Target, H/ACA ribonucleoprotein complex subunit 2: MSGQNESAAWPKAEDGALVQELLDCVQQASHYRQLKKGANEATKSVSRGTSELVILAADTQPLSIVLHIPLLCEDKNVPYVYVPSKTALGRACGVSRSVIAVSLTSNEASDLNSKIRALRDKVERLAM

Starting nanobody, numbered sequentially along the chain: QVQLQESGGGLVQPGGSLRLSCAASGFTIRISLMSWVRQAPGEGREWVSSILGIRGLIYYADSVKGRFTIARDNVKNTLYLLMDSLKSDDTAVYYCARIGGTPESTSWGQGTQVTVSS

Co-folded model of the target and the binder:
């Protein structure tokens, strides 16, 4: 039996404008302390119910190290999306290393809430 | 109680094929993240392949792409790994796993030995 085709990272932001909008939001969330960086911290954020949106890097090697996060997000009804580059995600976080997963967290008083909500809507449309 | 039982391992010549099975009970594989992970003597565990959730998204390690196929039978609640074009580097104990959100919630089978030698 021949092998089945590998699935792409899904859902993935393919549009350059959307990718930049997500990365800009990550950078702002870092400034407002609404960002959890890394697979372990993103996992905890989703499990605890504090996550509004999760962003993963599609070029994670191996991808298996983040695959549990989409499963958890679907269980908790948290939108999630892949961006193409872990290096770009790391820069958006304000660190010199690659970052493979982040969680954008809620904050009642934050100026960022409307931007996060708009991005959630765009991400949910990709999953349709 | 979650249980995973692998079978189908054995001795094959290079270029040969094997089909591994993993019978699952105590949970539904259709909604789970199921993985094959292998461990060669003296080495750490190496992820091989995964199948994820209702959509059945499939992923492979680069070392096995084009040679291995992951599949599942949701009626029998059984996970498979179809291995073709086997090489000596594929020699390992192959484990079936249900990946949880934490390491403590991951369930493992006892493994099945695959040996590729002339």
């Amino acid at each position: 039996m021949s092998g089945q085709n590998e699935s792409a990272a899904w859902p993935k932001a393919e549009d350059g404008a959307l990718v930049q909008e997500l990365l800009d939001c990550v950078q702002q969330a870092s400034h407002y302390r609404q960002l959890k960086k890394g697979a372990n911290e993103a996992t905890k954020s989703v499990s605890r119910g504090t996550s509004e949106l999760v962003i993963l890097a599609a070029d994670t090697q191996p991808l298996s190290i983040v695959l549990h996060i989409p499963l958890l997000c679907e269980d908790k009804n948290v939108p999630y999306v892949y961006v193409p580059s872990k290096t770009a995600l790391g820069r958006a976080c304000g660190v010199s290393r690659s970052v493979i997963a982040v969680s954008l967290t809620s904050n009642e008083a934050s100026d960022l809430n409307s931007k996060i909500r708009a991005l959630r809507d765009k991400v949910e449309r990709l999953a349709m | 109680q979650v249980q995973l039982q692998e079978s189908g391992g054995g001795l094959v010549q290079p270029g040969g094929s094997l089909r591994l099975s993993c019978a699952a009970s105590g949970f539904t594989i259709r909604i789970s993240l199921m993985s094959w992970v292998r461990q060669a003597p003296g080495e750490g565990r190496e992820w091989v392949s995964s199948i994820l959730g209702i959509r059945g998204l499939i992923y492979y390690a680069d070392s096995v792409k084009g040679r291995f196929t992951i599949a599942r039978d949701n009626v029998k609640n059984t996970l498979y790994l179809l291995m073709d074009s086997l090489k000596s580097d594929d020699t390992a104990v192959y484990y079936c796993a249900r990946i949880g959100g934490t390491p403590e919630s991951t369930s493992w089978g006892q493994g099945t030995q695959v040996t590729v030698s002339s």

All structures here, and all verdicts on whether an edit strengthens, weakens or preserves binding, are computed rather than measured.

## Mutant 1: L57->T

Binder L57, in CDR2, rests against target S7 and W10. What does L57->T do?

Result: The mutant ranks far worse than the parent sequence and cannot be placed reliably on the target. Threonine probably offers too little nonpolar surface to cover W10.

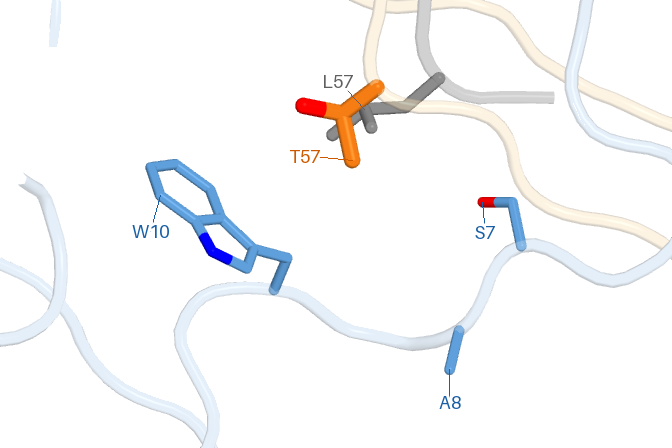
L57->T near target S7, A8 and W10, with the old side chain gray, the new one orange and target residues blue. The close-ups each come from a single predicted structure, whose polar contacts are dashed; the text follows the consensus of the predictions, so the two can differ.

## Mutant 2: Y59->H

Binder Y59, in CDR2, touches target S7, L63 and L67 and hydrogen-bonds to the A8 backbone. How does Y59->H fare?

Result: The edit is predicted to be strongly deleterious, and no dependable binding arrangement emerges. The smaller, more polar ring may suit the two leucines poorly.

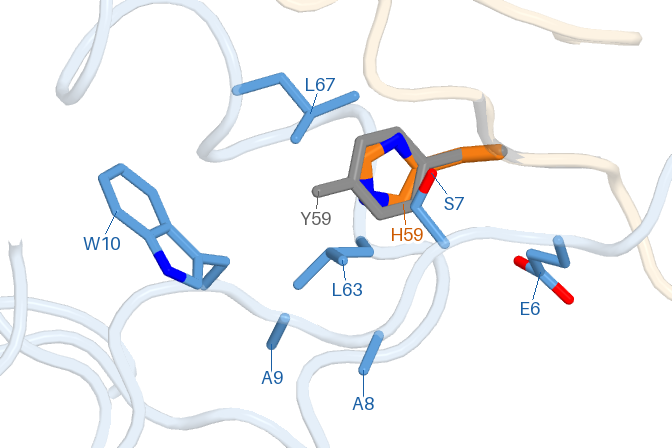
Y59->H overlaid on the parent pose, near target S7, A8, L63 and L67.

## Mutant 3: I58->T

Binder I58, in CDR2, contacts target Q4, while its backbone hydrogen-bonds to target S7. What follows from I58->T?

Result: This mutant underperforms in silico. T58 keeps the S7 bonds and adds one to the target N5 backbone, but loses the Q4 packing, which may be worth more.

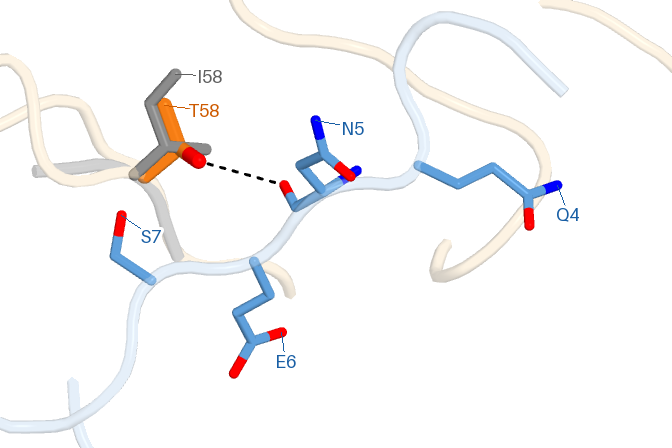
I58->T beside target Q4, N5, E6 and S7.

## Mutant 4: R55->W

Binder R55, in CDR2, lies against target W10 and forms a salt bridge with target E74. What happens with R55->W?

Result: By the model, the mutant is much less likely to bind, and its placement is uncertain. Losing the positive charge or adding a rigid, bulky ring could be responsible.

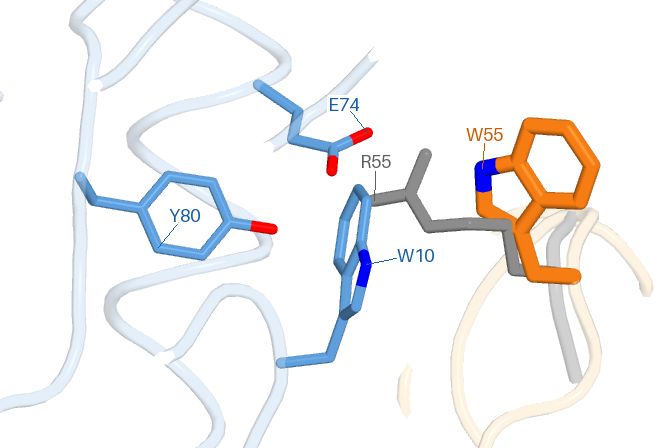
R55->W overlaid on the parent pose, near target W10, E74 and Y80.

## Mutant 5: I58->E

How does I58->E change matters, given that binder I58 sits against target Q4 and pairs with the S7 backbone?

Result: It ranks far worse, with no trustworthy pose. As with threonine, a nonpolar side chain is lost, and the new negative charge may also repel nearby target E6.

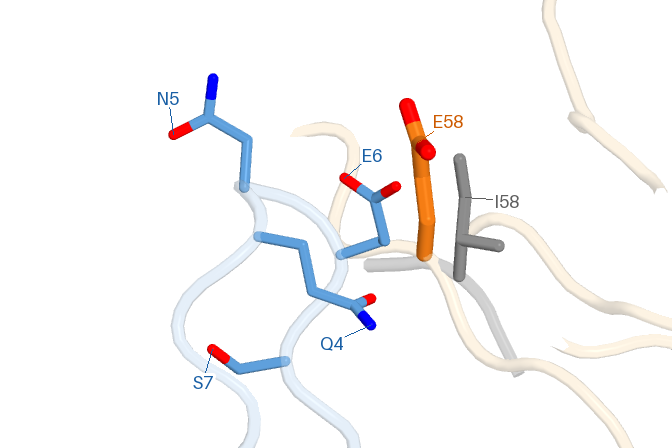
I58->E beside target Q4, N5, E6 and S7.

## Mutant 6: Y59->W

Binder Y59 meets target S7, A8, L63 and L67. What comes of enlarging its ring with Y59->W?

Result: The mutant underperforms badly in silico and finds no convincing fit. Tryptophan may be the wrong shape here, and it lacks tyrosine's hydroxyl.

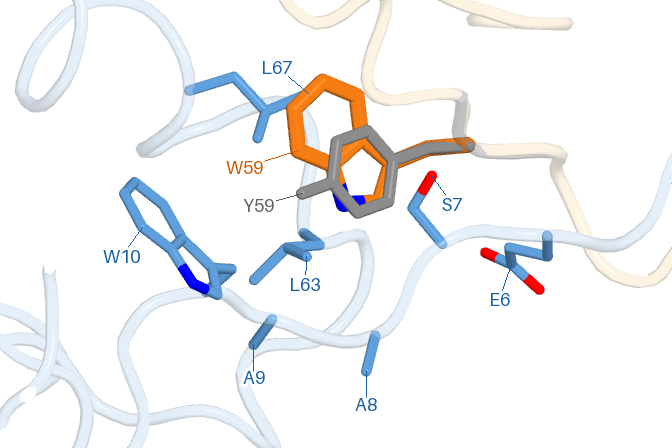
Y59->W overlaid on the parent pose, near target S7, A8, L63 and L67.

## Mutant 7: I99->T

Binder I99, in CDR3, only grazes target H68 and L71. What is the effect of I99->T?

Result: The mutant ranks better and becomes the parent sequence. T99 remains peripheral, but the nanobody shifts and its P103 meets target H68. Binder L57 and Y59 stop packing against target S7, and binder I58 loses its bond to the S7 backbone. The benefit may come from this repositioning, since T99's own contacts do not explain it.

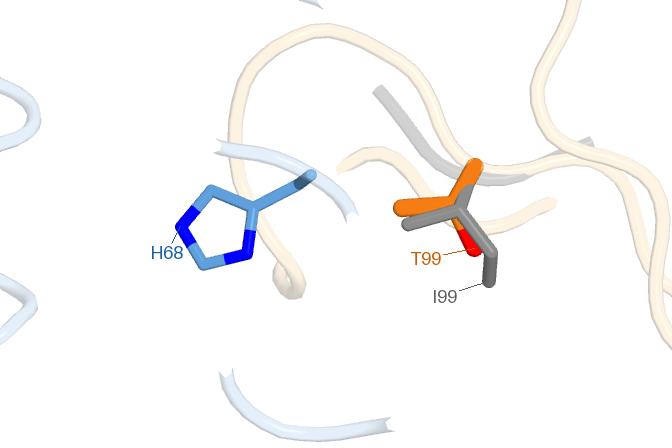
I99->T near target H68.

## Mutant 8: L57->R

Binder L57 now leans only on target W10. How does L57->R compare?

Result: The edit is predicted to be deleterious. R57 still touches W10, but the salt bridge from binder R55 to target E74 disappears. A second positive charge so close may displace R55.

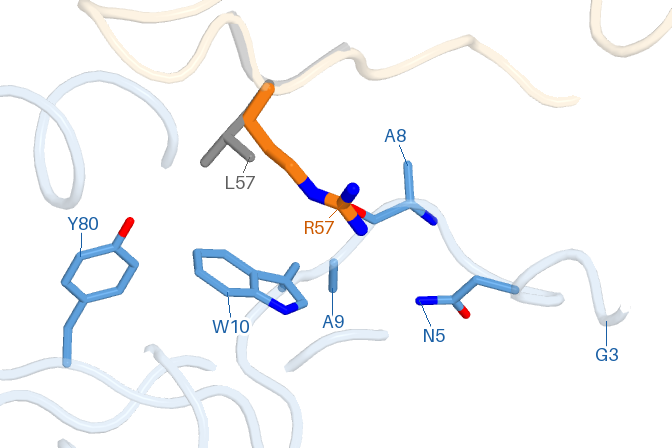
L57->R near target A8, A9, W10 and Y80.

## Mutant 9: Y59->M

In the current parent sequence, binder Y59 sits against target L63 and L67. What does the flexible side chain of Y59->M bring?

Result: Binding is far less likely by the model, which yields no reliable complex. Methionine often pairs well with leucines, so nonpolar character alone seems insufficient.

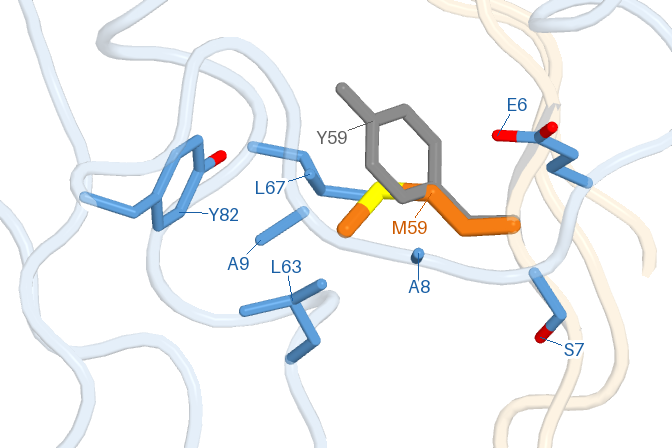
Y59->M overlaid on the parent pose, near target L63, L67 and Y82.

## Mutant 10: Y59->L

What if Y59->L puts a branched side chain where binder Y59 meets target L63 and L67?

Result: This mutant ranks far worse, and its position is unresolved. Together, the four replacements suggest that the site needs tyrosine's particular combination of ring, reach and hydroxyl.

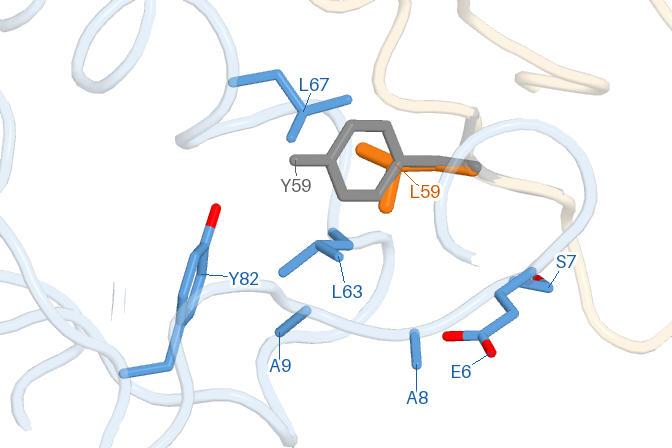
Y59->L overlaid on the parent pose, near target L63, L67 and Y82.

## Mutant 11: G101->Y

Binder G101, in CDR3, makes only faint contact with target T43, H68 and L72. How does G101->Y turn out?

Result: It outperforms the parent sequence in silico and is carried forward. Y101 lies against target L71, L72 and D75 and hydrogen-bonds to D75, while binder R55 gains packing with target E74. The ring probably covers helix surface that glycine leaves exposed.

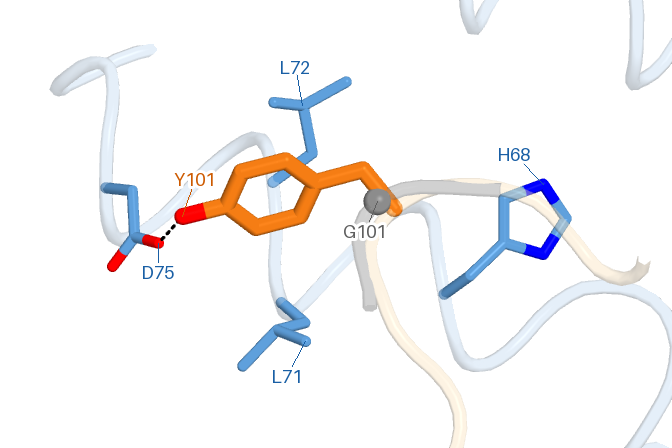
G101->Y beside target H68, L71, L72 and D75.

## Mutant 12: L57->Y

Binder L57 contacts target W10. What happens when L57->Y makes this position aromatic?

Result: The edit is predicted to be beneficial and joins the parent sequence. The pose moves, and Y57 spans target A8, A9, W10 and P11. Binder Y59 gains contact with target W10 and Y82, hydrogen-bonding to the latter. Meanwhile, binder L33 leaves target H68, and binder R55 leaves W10. A broad, uncharged ring likely fits this target loop better than leucine, threonine or arginine.

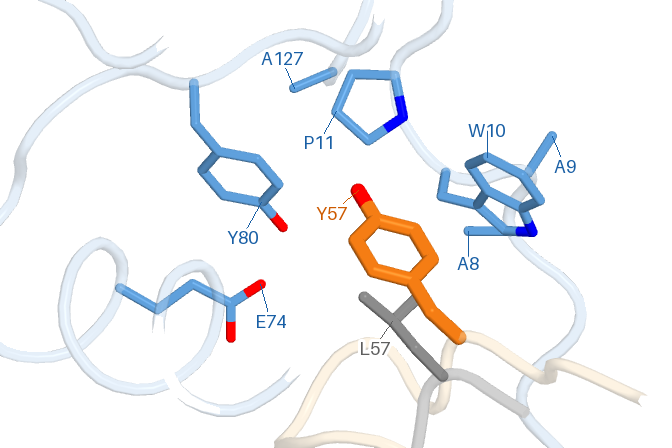
L57->Y beside target A8, A9, W10 and P11.

## Mutant 13: S50->V

Binder S50, in CDR2, scarcely reaches target L67. Where does S50->V rank?

Result: It ranks far worse than the parent sequence. V50 does meet L67, and binder L33 regains target H68, but the shifted pose separates binder W47, L52 and Y57 from target L63, L67 and A9, respectively. The added bulk may push its neighbours out of place.

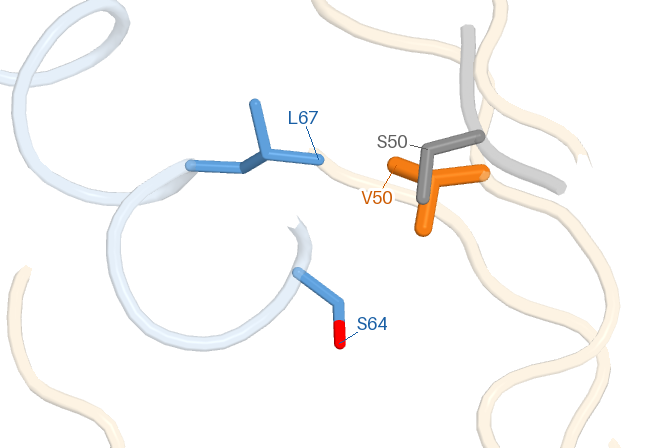
S50->V near target S64 and L67.

## Mutant 14: L52->Y

Binder L52, in CDR2, nestles against target L67 and P70. What does the model make of L52->Y?

Result: The mutant is much less likely to bind, by the model. Y52 keeps only P70, and the nanobody moves. Binder L33 regains target H68 and the binder I58 backbone bonds to target S7, but binder W47 loses target L63 and binder Y57 loses target A9 and P11. Tyrosine is probably too large for this spot.

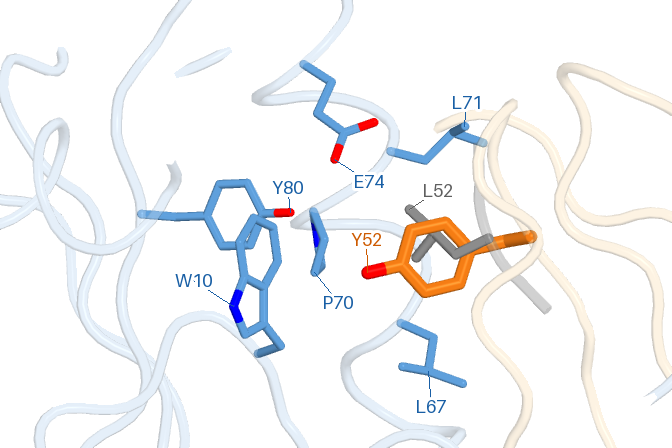
L52->Y near target L67, P70, L71 and E74.

## Mutant 15: I54->F

Binder I54, in CDR2, just brushes target E6 and E74. What is the outcome of I54->F?

Result: The edit is predicted to be neutral and is not kept. F54 only skims E74, so the position probably lies too far out to matter much.

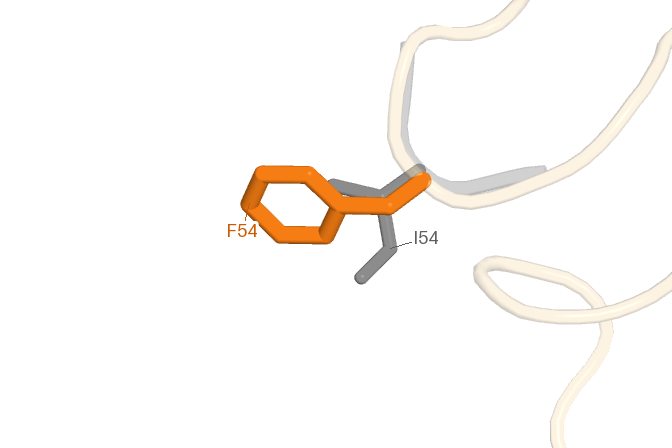
I54->F, with no target residue close enough to be drawn.

## Mutant 16: Y101->F

Binder Y101 covers target L71, L72 and D75 and hydrogen-bonds to D75. What happens when Y101->F removes its hydroxyl?

Result: The mutant ranks about the same, and the parent sequence keeps tyrosine. F101 touches the same three residues without the hydrogen bond, and a salt bridge from binder R72 to target E6 is also lost. The ring therefore appears to supply most of this position's benefit.

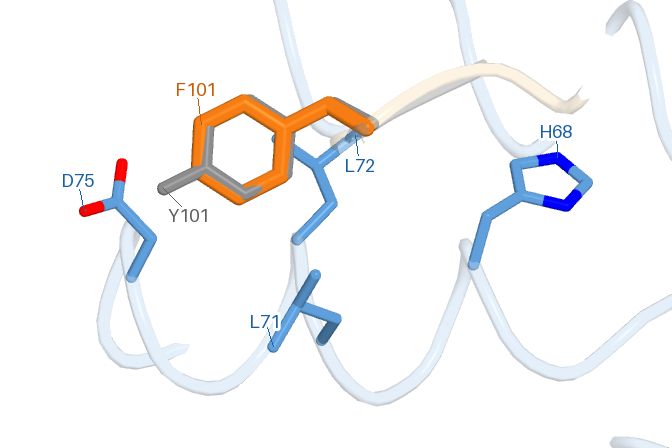
Y101->F beside target H68, L71, L72 and D75.

## What does this target want from a binder?

The best design carries I99->T, G101->Y and L57->Y. It ranks far better than the starting nanobody, and its interface is predicted with confidence.

Final sequence: QVQLQESGGGLVQPGGSLRLSCAASGFTIRISLMSWVRQAPGEGREWVSSILGIRGYIYYADSVKGRFTIARDNVKNTLYLLMDSLKSDDTAVYYCARTGYTPESTSWGQGTQVTVSS

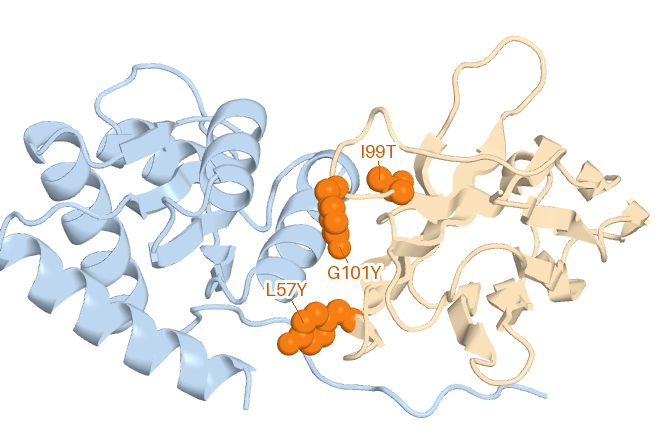
The final complex, with the target pale blue, the binder pale orange and the side chains that differ from the start as orange spheres.

The predictions favor three aromatic anchors on the binder. Y57 covers the target's A8 to P11 loop. Y59 meets target W10, L63, L67 and Y82, and accepts none of the replacements tried. Position 101 covers target L71, L72 and D75 about equally well with tyrosine or phenylalanine.

Around these anchors, the predictions favor a small serine at binder position 50, leucine at 52, isoleucine at 58 and threonine at 99. They also favor arginine at 55, which ends up hydrogen-bonded to the target A127 backbone. Binder L33, W47 and P103 add packing, and binder R72 and N74 engage target E6, though no edit tests these five.

The changes to avoid, by the model, are extra bulk at binder positions 50 and 52, tryptophan at 55, threonine or arginine at 57, and polar or acidic side chains at 58.